The target was a DUF559 domain-containing protein from Gammaproteobacteria.

Target sequence: MTKIYNQKRTKSLRSQLRANMTDPERRLWRYLRKNQLGVKVRRQFGIGRYIVDFYCPAKRLVIEVDGDSHYTEEGMAYDQVRDQYMASLGICVMRFTNQQVMQEMEGVVDVIAAELKK

Starting minibinder sequence: NKEKEEAQRIKEKFMEELAKKIERLKEILKSENASESLKKRAQQILDLFKLLYQLFEKSDNPKFIKELAEDAQDAIEAYKEFIREEEEEKRRRQ

Structure prediction before any mutation:
Amino acid sequence: MTKIYNQKRTKSLRSQLRANMTDPERRLWRYLRKNQLGVKVRRQFGIGRYIVDFYCPAKRLVIEVDGDSHYTEEGMAYDQVRDQYMASLGICVMRFTNQQVMQEMEGVVDVIAAELKK
Amino acid sequence: NKEKEEAQRIKEKFMEELAKKIERLKEILKSENASESLKKRAQQILDLFKLLYQLFEKSDNPKFIKELAEDAQDAIEAYKEFIREEEEEKRRRQ
Repeated sequence: MTKIYNQKRTKSLRSQLRANMTDPERRLWRYLRKNQLGVKVRRQFGIGRYIVDFYCPAKRLVIEVDGDSHYTEEGMAYDQVRDQYMASLGICVMRFTNQQVMQEMEGVVDVIAAELKK
Repeated sequence: NKEKEEAQRIKEKFMEELAKKIERLKEILKSENASESLKKRAQQILDLFKLLYQLFEKSDNPKFIKELAEDAQDAIEAYKEFIREEEEEKRRRQ
């Protein structure tokens, strides 16, 4: 049973959100899709209870585009739990800001490509 | 109050389960026979369980406790997969 990976959530939440990438996510996807970096990358992929922006199964790599946000102590705890959960599965997480993706895409793609070659 | 009582029951259930699994992970980390990669994974799961335990212990917010419970369930599934890998590694060393 693969409850952890490639989940099809039984609730409708995932189906309601499936079409809505942010603009930075959509821009980055243009460079990740169609095996352009030599490996398959999936978008809006389920890992445990989380939906991650991009996931490369062959490299156990999550790639996320994070916007600016204000965190409460509980919000910061959620982020810490999420990160530690990914680590517990042997998954590496790369995070880029919206500004990096919108203004420094070449650098973002170069860093991702280097990580995928490891 | 009904929501608070349910949250308290959830909190106690998961804290007890996490505590038991924390002790088993500590035993694996002290083992002289476990590989460095296995010990790295065990430490990562242990850190996650300790974090969840501490967050349960500090929280009285029912909504947050219910979110933690879902995180704990996922963490326990990761632990179960790790234990299967650890058992397989032991068999290969015999």

All structures and binding changes were computed rather than measured, and reflect how a structure prediction model rated each variant's interface.

## Mutant 1

For Glu67→Asp, Asp71→Pro and Ala75→Leu in binder helix 3, predicted binding was far lower than for the parent, the starting design. No reliable complex was modelled. Both acidic residues had formed salt bridges with target Arg49, and Asp71 had also hydrogen-bonded to target Tyr50. Proline removed that carboxylate and may have distorted the helix, although its effect was not isolated.

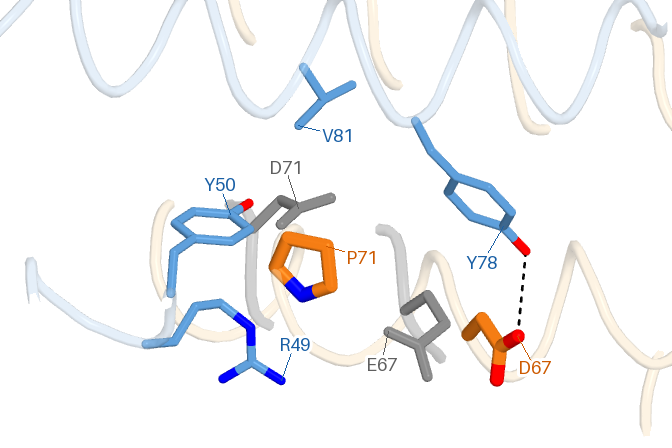
Binder Asp71→Pro and Glu67→Asp near target Arg49, Tyr50, Tyr78 and Val81, with old side chains gray, new ones orange and target residues blue. Dashes in these pictures mark polar contacts in a single prediction; a bond that most other predictions lack is treated as absent in the text.

## Mutant 2

Gln44→Val, Asn61→Lys and Ala75→Trp produced a large predicted loss, with the binder's placement uncertain. In the parent, Gln44 of helix 2 lay against target Ala87, while Asn61 and Ala75 only grazed target Glu74 and Tyr85, respectively. Tryptophan may have been too bulky for an alanine site.

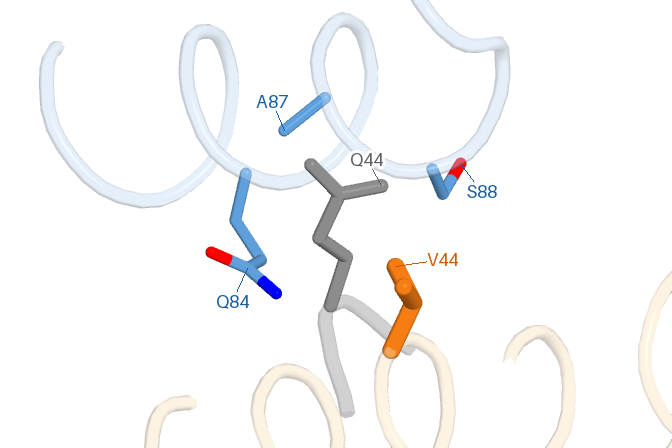
Binder Gln44→Val near target Gln84, Ala87 and Ser88.

## Mutant 3

The model indicated severely impaired binding for Ile45→Leu, Leu48→Phe and Leu51→Val, and found no dependable arrangement. These helix 2 residues faced a target helix: Ile45 brushed Ser88, Leu48 met Gln84 and Tyr85, and Leu51 met Gln80 and Val81. All three stayed hydrophobic, suggesting that shape mattered on this face.

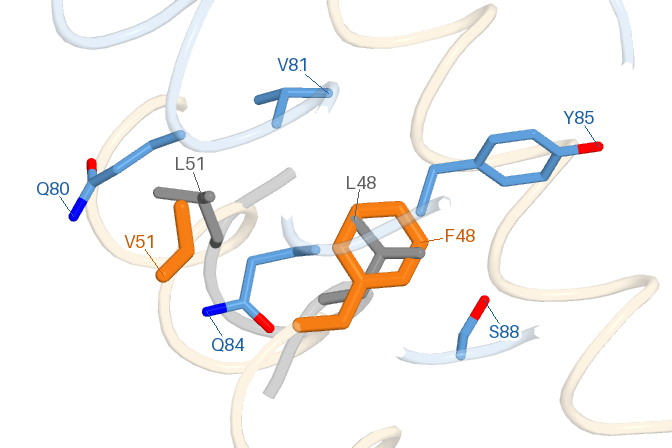
Binder Leu48→Phe and Leu51→Val near target Gln80, Val81, Gln84 and Tyr85.

## Mutant 4

Asn61→Gly was predicted to be a much weaker binder than the parent and could not be docked reliably. The asparagine's marginal contact with target Glu74 did not explain this. It may instead have shaped the loop between binder helices 2 and 3.

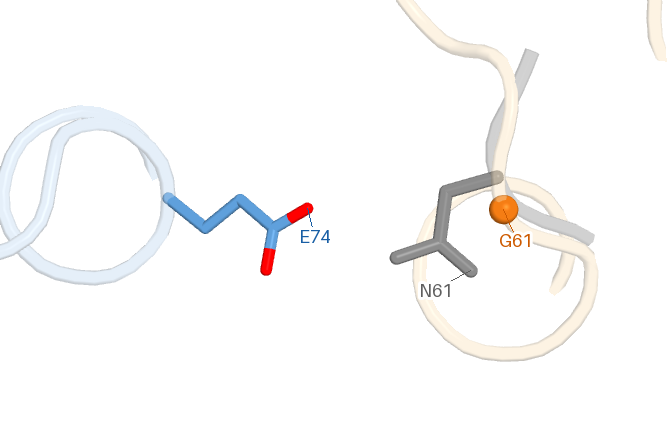
Binder Asn61→Gly near target Glu74.

## Mutant 5

With Leu48→Phe, Leu51→Ile and Asn61→Gln, the modelled hold was far looser and the binding geometry unresolved. A rigid ring and a β-branched side chain may have fitted poorly against the target's Gln80–Tyr85 stretch, but replacing the sensitive loop asparagine could also have been responsible.

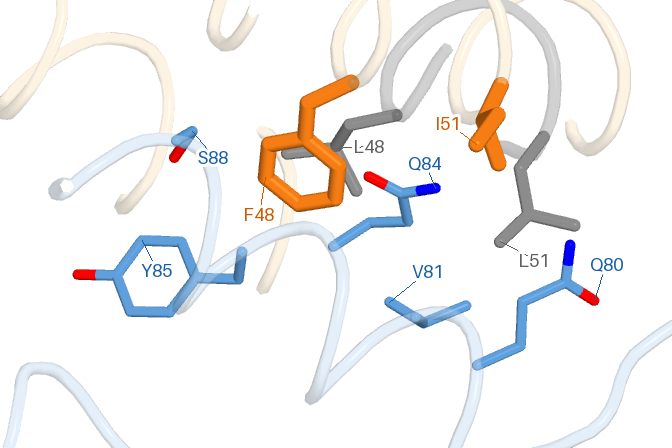
Binder Leu48→Phe and Leu51→Ile near target Gln80, Val81, Gln84 and Tyr85.

## Mutant 6

For Leu51→Ile, Asn61→His and Glu77→Arg, predicted binding fell sharply, leaving no trustworthy complex. Binder Glu77, in helix 3, had made no consistent target contact. Altered packing against target Gln80 and Val81 or a disturbed loop was therefore plausible, though the charge reversal could not be excluded.

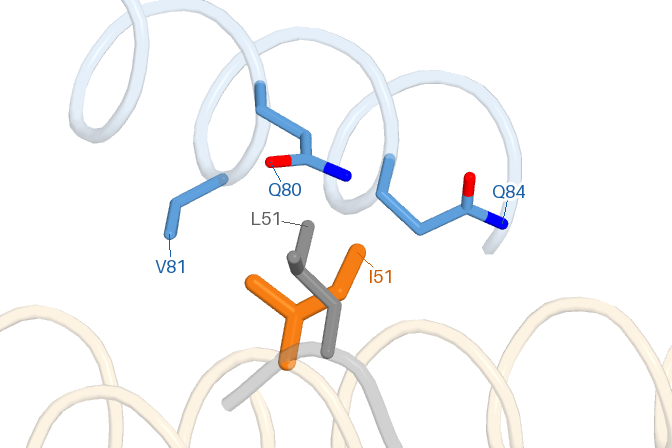
Binder Leu51→Ile near target Gln80, Val81 and Gln84.

## Mutant 7

Glu70→Lys in helix 3 was approximately neutral in the prediction, and the parent was retained. Lysine still rested against target Arg49 but lost the glutamate's salt bridge, while a backbone hydrogen bond appeared between binder Gln44 and target Gln84. The bridge seemed dispensable, perhaps because binder Glu67 and Asp71 also paired with Arg49.

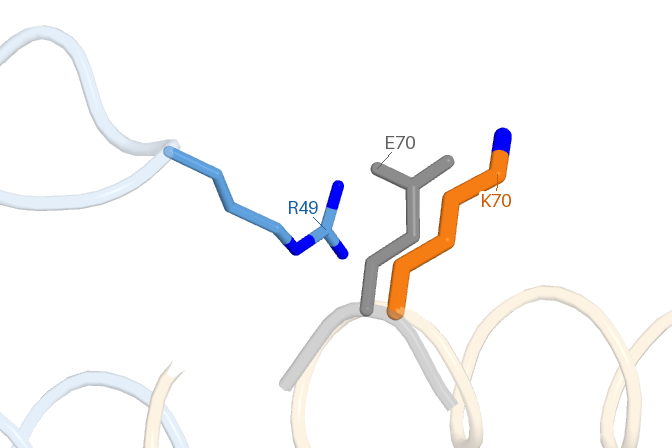
Binder Glu70→Lys beside target Arg49.

## Mutant 8

The model indicated heavily impaired binding for Arg41→Gly, Leu52→Phe and Glu77→Arg, with no credible placement. In helix 2, Arg41 had hydrogen-bonded to the backbone of target Ser88 and lain against Leu89, while Leu52 touched target Val81. Glycine could supply neither arginine interaction, and phenylalanine may have crowded the valine.

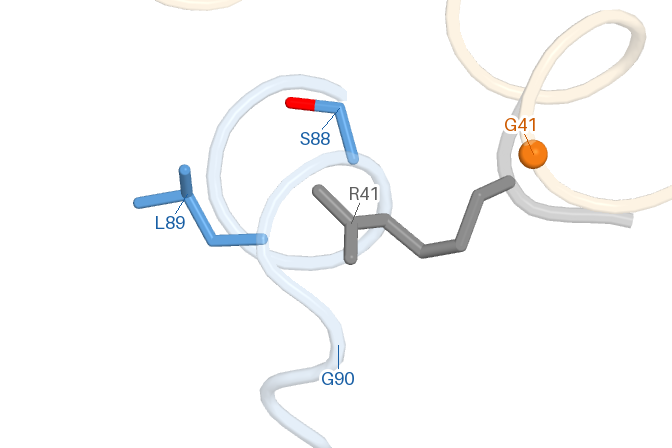
Binder Arg41→Gly near target Ser88, Leu89 and Gly90.

## Mutant 9

The mutant carrying Leu48→His, Asn61→Arg and Glu70→Trp was a far weaker predicted binder, of uncertain orientation. Histidine put a polar ring where leucine had packed against target Gln84 and Tyr85, and tryptophan removed a salt bridge to target Arg49. That bridge had seemed expendable, making the other replacements or tryptophan's bulk likelier causes.

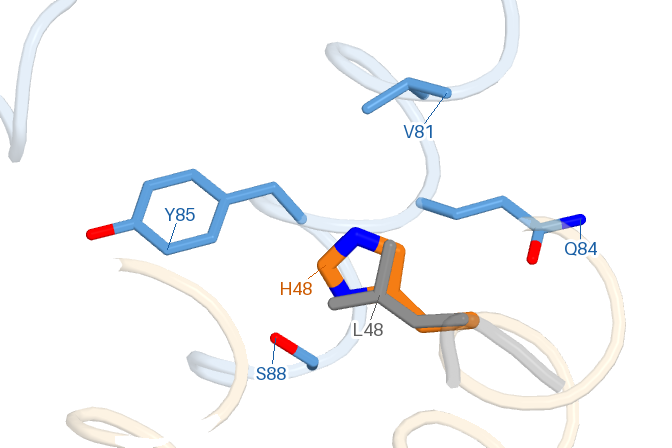
Binder Leu48→His near target Val81, Gln84, Tyr85 and Ser88.

## Mutant 10

Ile45→Tyr, Leu51→Ile and Phe64→Met greatly loosened the modelled hold, and no clear complex emerged. Phe64 of helix 3 had covered target Glu74 and Ala77. Methionine lacked its flat ring, and tyrosine added bulk beside target Ser88, but neither effect was separable from the reshaping at binder position 51.

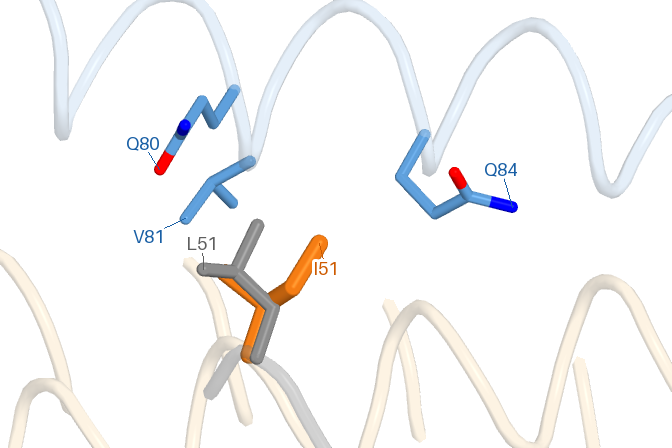
Binder Leu51→Ile beside target Gln80, Val81 and Gln84.

## Mutant 11

For Leu48→Asn, Leu52→Ile and Glu77→Tyr, predicted binding was much lower and the interface undefined. The two leucines had presented nonpolar surface to target Val81, Gln84 and Tyr85. A short amide and a differently branched isomer may have covered this patch less well.

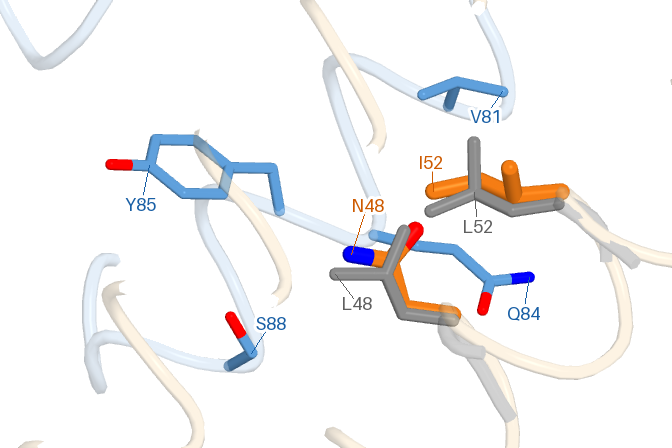
Binder Leu48→Asn and Leu52→Ile near target Val81, Gln84 and Tyr85.

## Mutant 12

Leu51→Gln, Ala75→Tyr and Glu81→Val gave a large predicted loss without a reliable docking. The replacements altered the contact with target Gln80 and Val81, enlarged the small residue near target Tyr85, and shortened the helix 3 side chain touching target Ile4. Crowding by tyrosine was one possible cause.

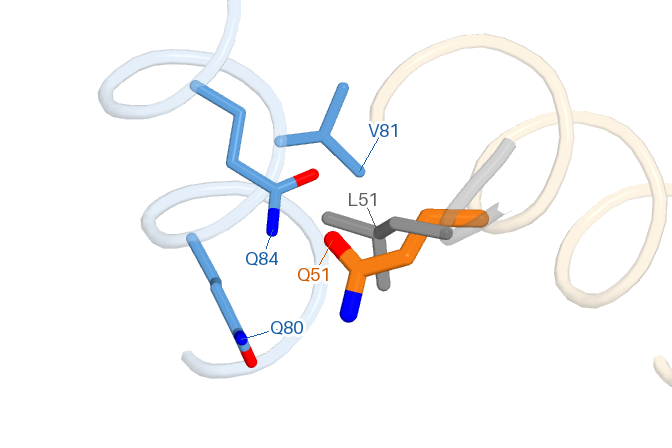
Binder Leu51→Gln near target Gln80, Val81 and Gln84.

## Mutant 13

Modelling of Asp74→Gly, Ala75→Ile and Glu81→Ala showed strongly impaired binding and no settled placement. Binder Asp74 had contacted target Gly48, Arg49 and Tyr85 and hydrogen-bonded to the Arg49 backbone. Glycine removed this side chain and may have destabilized helix 3, while alanine offered less surface to target Ile4.

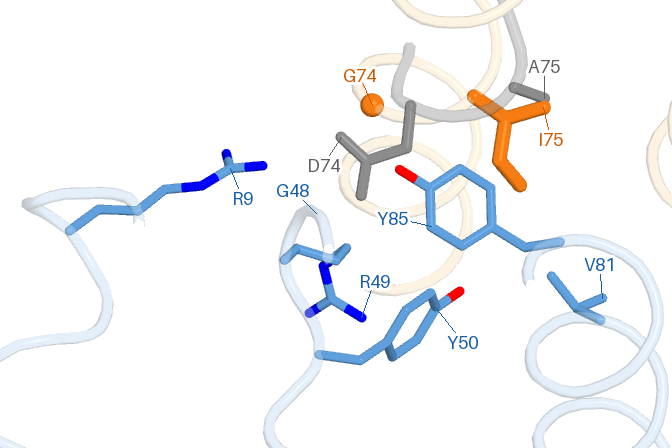
Binder Asp74→Gly and Ala75→Ile near target Arg9, Gly48, Arg49 and Tyr85.

## Mutant 14

The combination of Leu52→Ala, Glu67→Gln and Glu81→Leu was predicted to bind far more weakly than the parent, with no dependable geometry. Glutamine could not form the salt bridge to target Arg49, and alanine probably left a gap over target Val81. Leucine seemed chemically compatible with target Ile4, but its contribution was unknown.

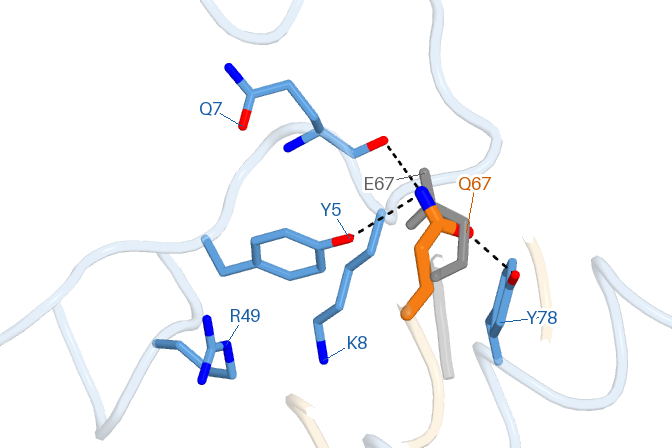
Binder Glu67→Gln near target Lys8, Arg49 and Tyr78.

## Mutant 15

With Gln44→Ala, Glu67→Lys and Glu81→Ile, the modelled hold was tighter, and this mutant became the parent. Ala44 kept the contact with target Ala87, and Ile81 that with target Ile4, making both pairs nonpolar. Lys67 still lay against target Tyr78, but placed a positive charge near target Arg49 instead of a salt bridge.

Binder Glu77 gained a hydrogen bond to target Thr2, while binder Glu70 lost its packing against Arg49 and binder Asp74 its hydrogen bond to that residue's backbone. Better nonpolar matching may have outweighed these costs, although no replacement was tested alone.

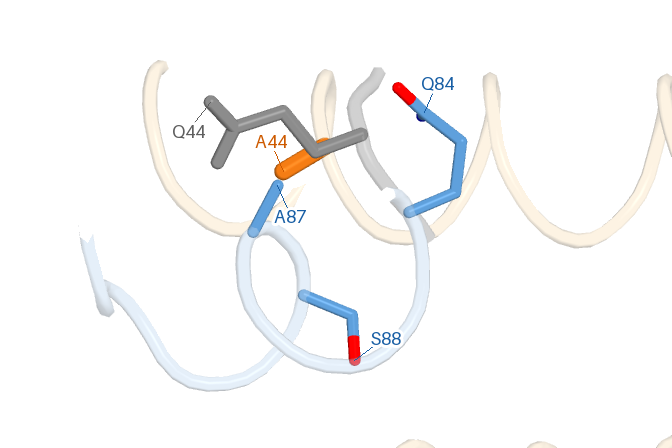
Binder Gln44→Ala near target Gln84, Ala87 and Ser88.

## Mutant 16

For Ala44→Val, Lys67→Arg and Glu70→Ala, predicted binding was lower than for the new parent. Valine touched target Ser88 as well as Ala87, and arginine pressed against the like-charged target Arg49, which position 70 still only skimmed. Binder Asp74 regained its hydrogen bond, but binder Arg41 lost its packing on target Leu89. Crowding at position 44 or repulsion at 67 may have been responsible.

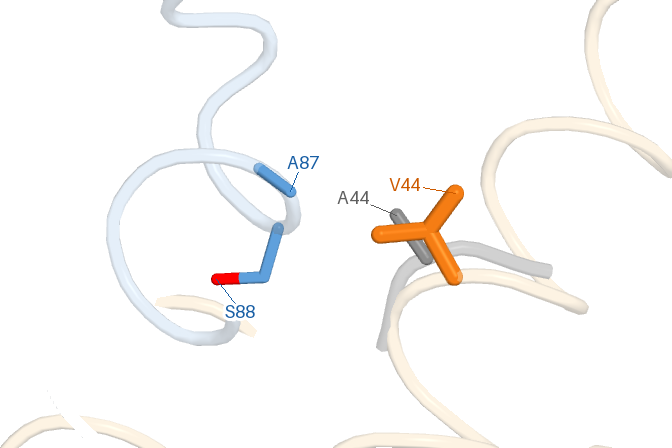
Binder Ala44→Val near target Ala87 and Ser88.

## Mutant 17

Arg84→Glu in helix 3 was roughly neutral in the prediction and was not carried forward. The arginine's faint contact with target Met1 disappeared, as did the hydrogen bond between binder Glu77 and target Thr2. These peripheral interactions apparently contributed little.

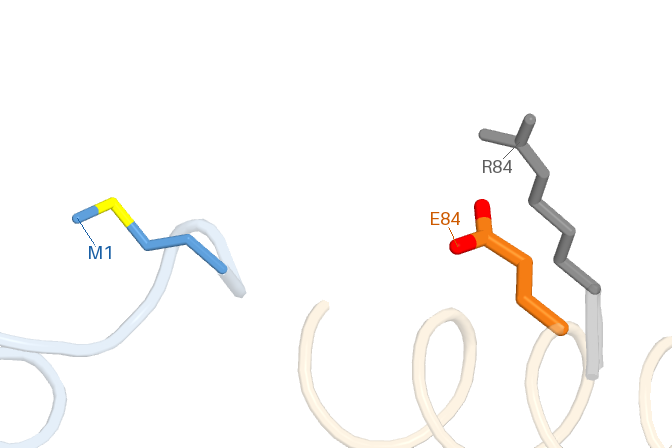
Binder Arg84→Glu near target Met1.

## Mutant 18

The model indicated improved binding for Leu51→Asn, which was carried forward. Leucine had packed against target Gln80, Val81 and Gln84. Asparagine kept the Gln84 contact and hydrogen-bonded to both that residue and the backbone of target Ala77.

Binder Leu55 and Leu68 now packed against target Tyr78. Binder Lys67 left the vicinity of target Arg49 and formed a salt bridge with target Glu74, although binder Lys58 lost one with target Glu73. The short amide probably suited this partly polar site and let the helices reseat. Glutamine had been tried here only with other replacements on the earlier parent, so the two amides could not be compared directly.

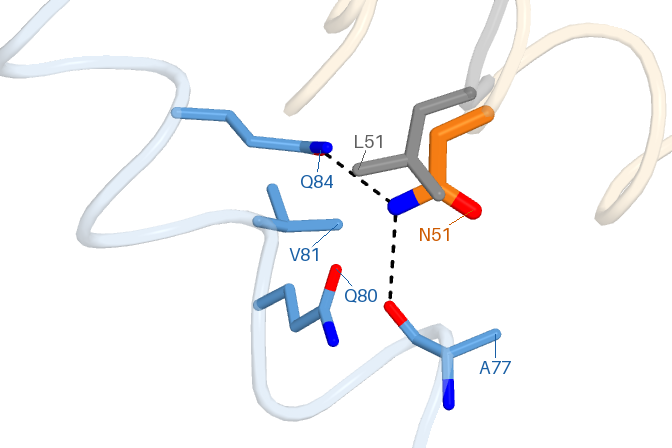
Binder Leu51→Asn near target Ala77, Gln80, Val81 and Gln84.

## Mutant 19

Gln73→Glu was predicted to bind about as well as the parent, which was retained. Neither side chain made a lasting target contact from this helix 3 position, so the added charge presumably had no partner.

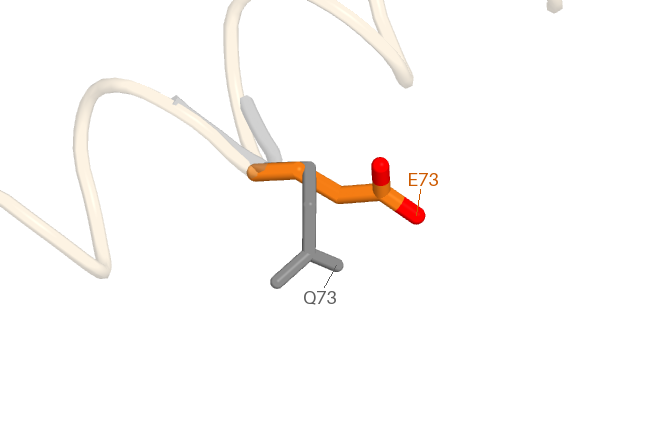
Binder Gln73→Glu, with no target residue close enough to be drawn.

## Final design and target preferences

Mutant 18 was the best overall, combining Gln44→Ala, Leu51→Asn, Glu67→Lys and Glu81→Ile. Its interface was modelled with confidence, and its predicted binding far exceeded that of the starting design.

Final sequence: NKEKEEAQRIKEKFMEELAKKIERLKEILKSENASESLKKRAQAILDLFKNLYQLFEKSDNPKFIKKLAEDAQDAIEAYKIFIREEEEEKRRRQ

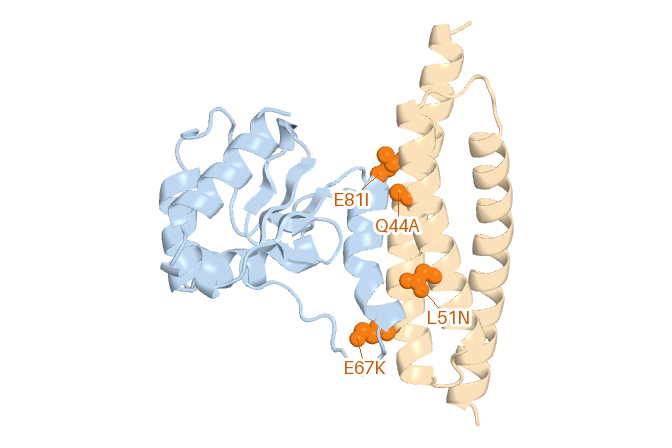
The final complex, with the target pale blue, the binder pale orange and side chains that differ from the start as orange spheres.

The predictions favored a mostly nonpolar binder face along the target helix spanning Ala77 to Leu89. Binder Leu48 and Leu52 covered target Gln84, Tyr85 and Val81, while binder Leu55, Phe64 and Leu68 gathered around target Tyr78. Small binder Ala44 faced target Ala87, and binder Ile81 met target Ile4.

Polar side chains were favored where they had specific partners. The clearest case was binder Asn51, hydrogen-bonded to target Ala77 and Gln84. Binder Arg41 reached the backbone of target Ser88, and binder Lys67, Asp71 and Asp74 formed salt bridges with target Glu74, Arg49 and Arg9, respectively. Binder positions 70, 73 and 84 tolerated changes of charge.

The predictions argued against replacing the binder's loop residue Asn61, particularly with glycine. On weaker evidence from combined replacements, they also disfavored substituting binder Leu48 or Leu52, enlarging Ala75, placing a β-branched residue at 44 or 51, and introducing proline or glycine into the contacting helices.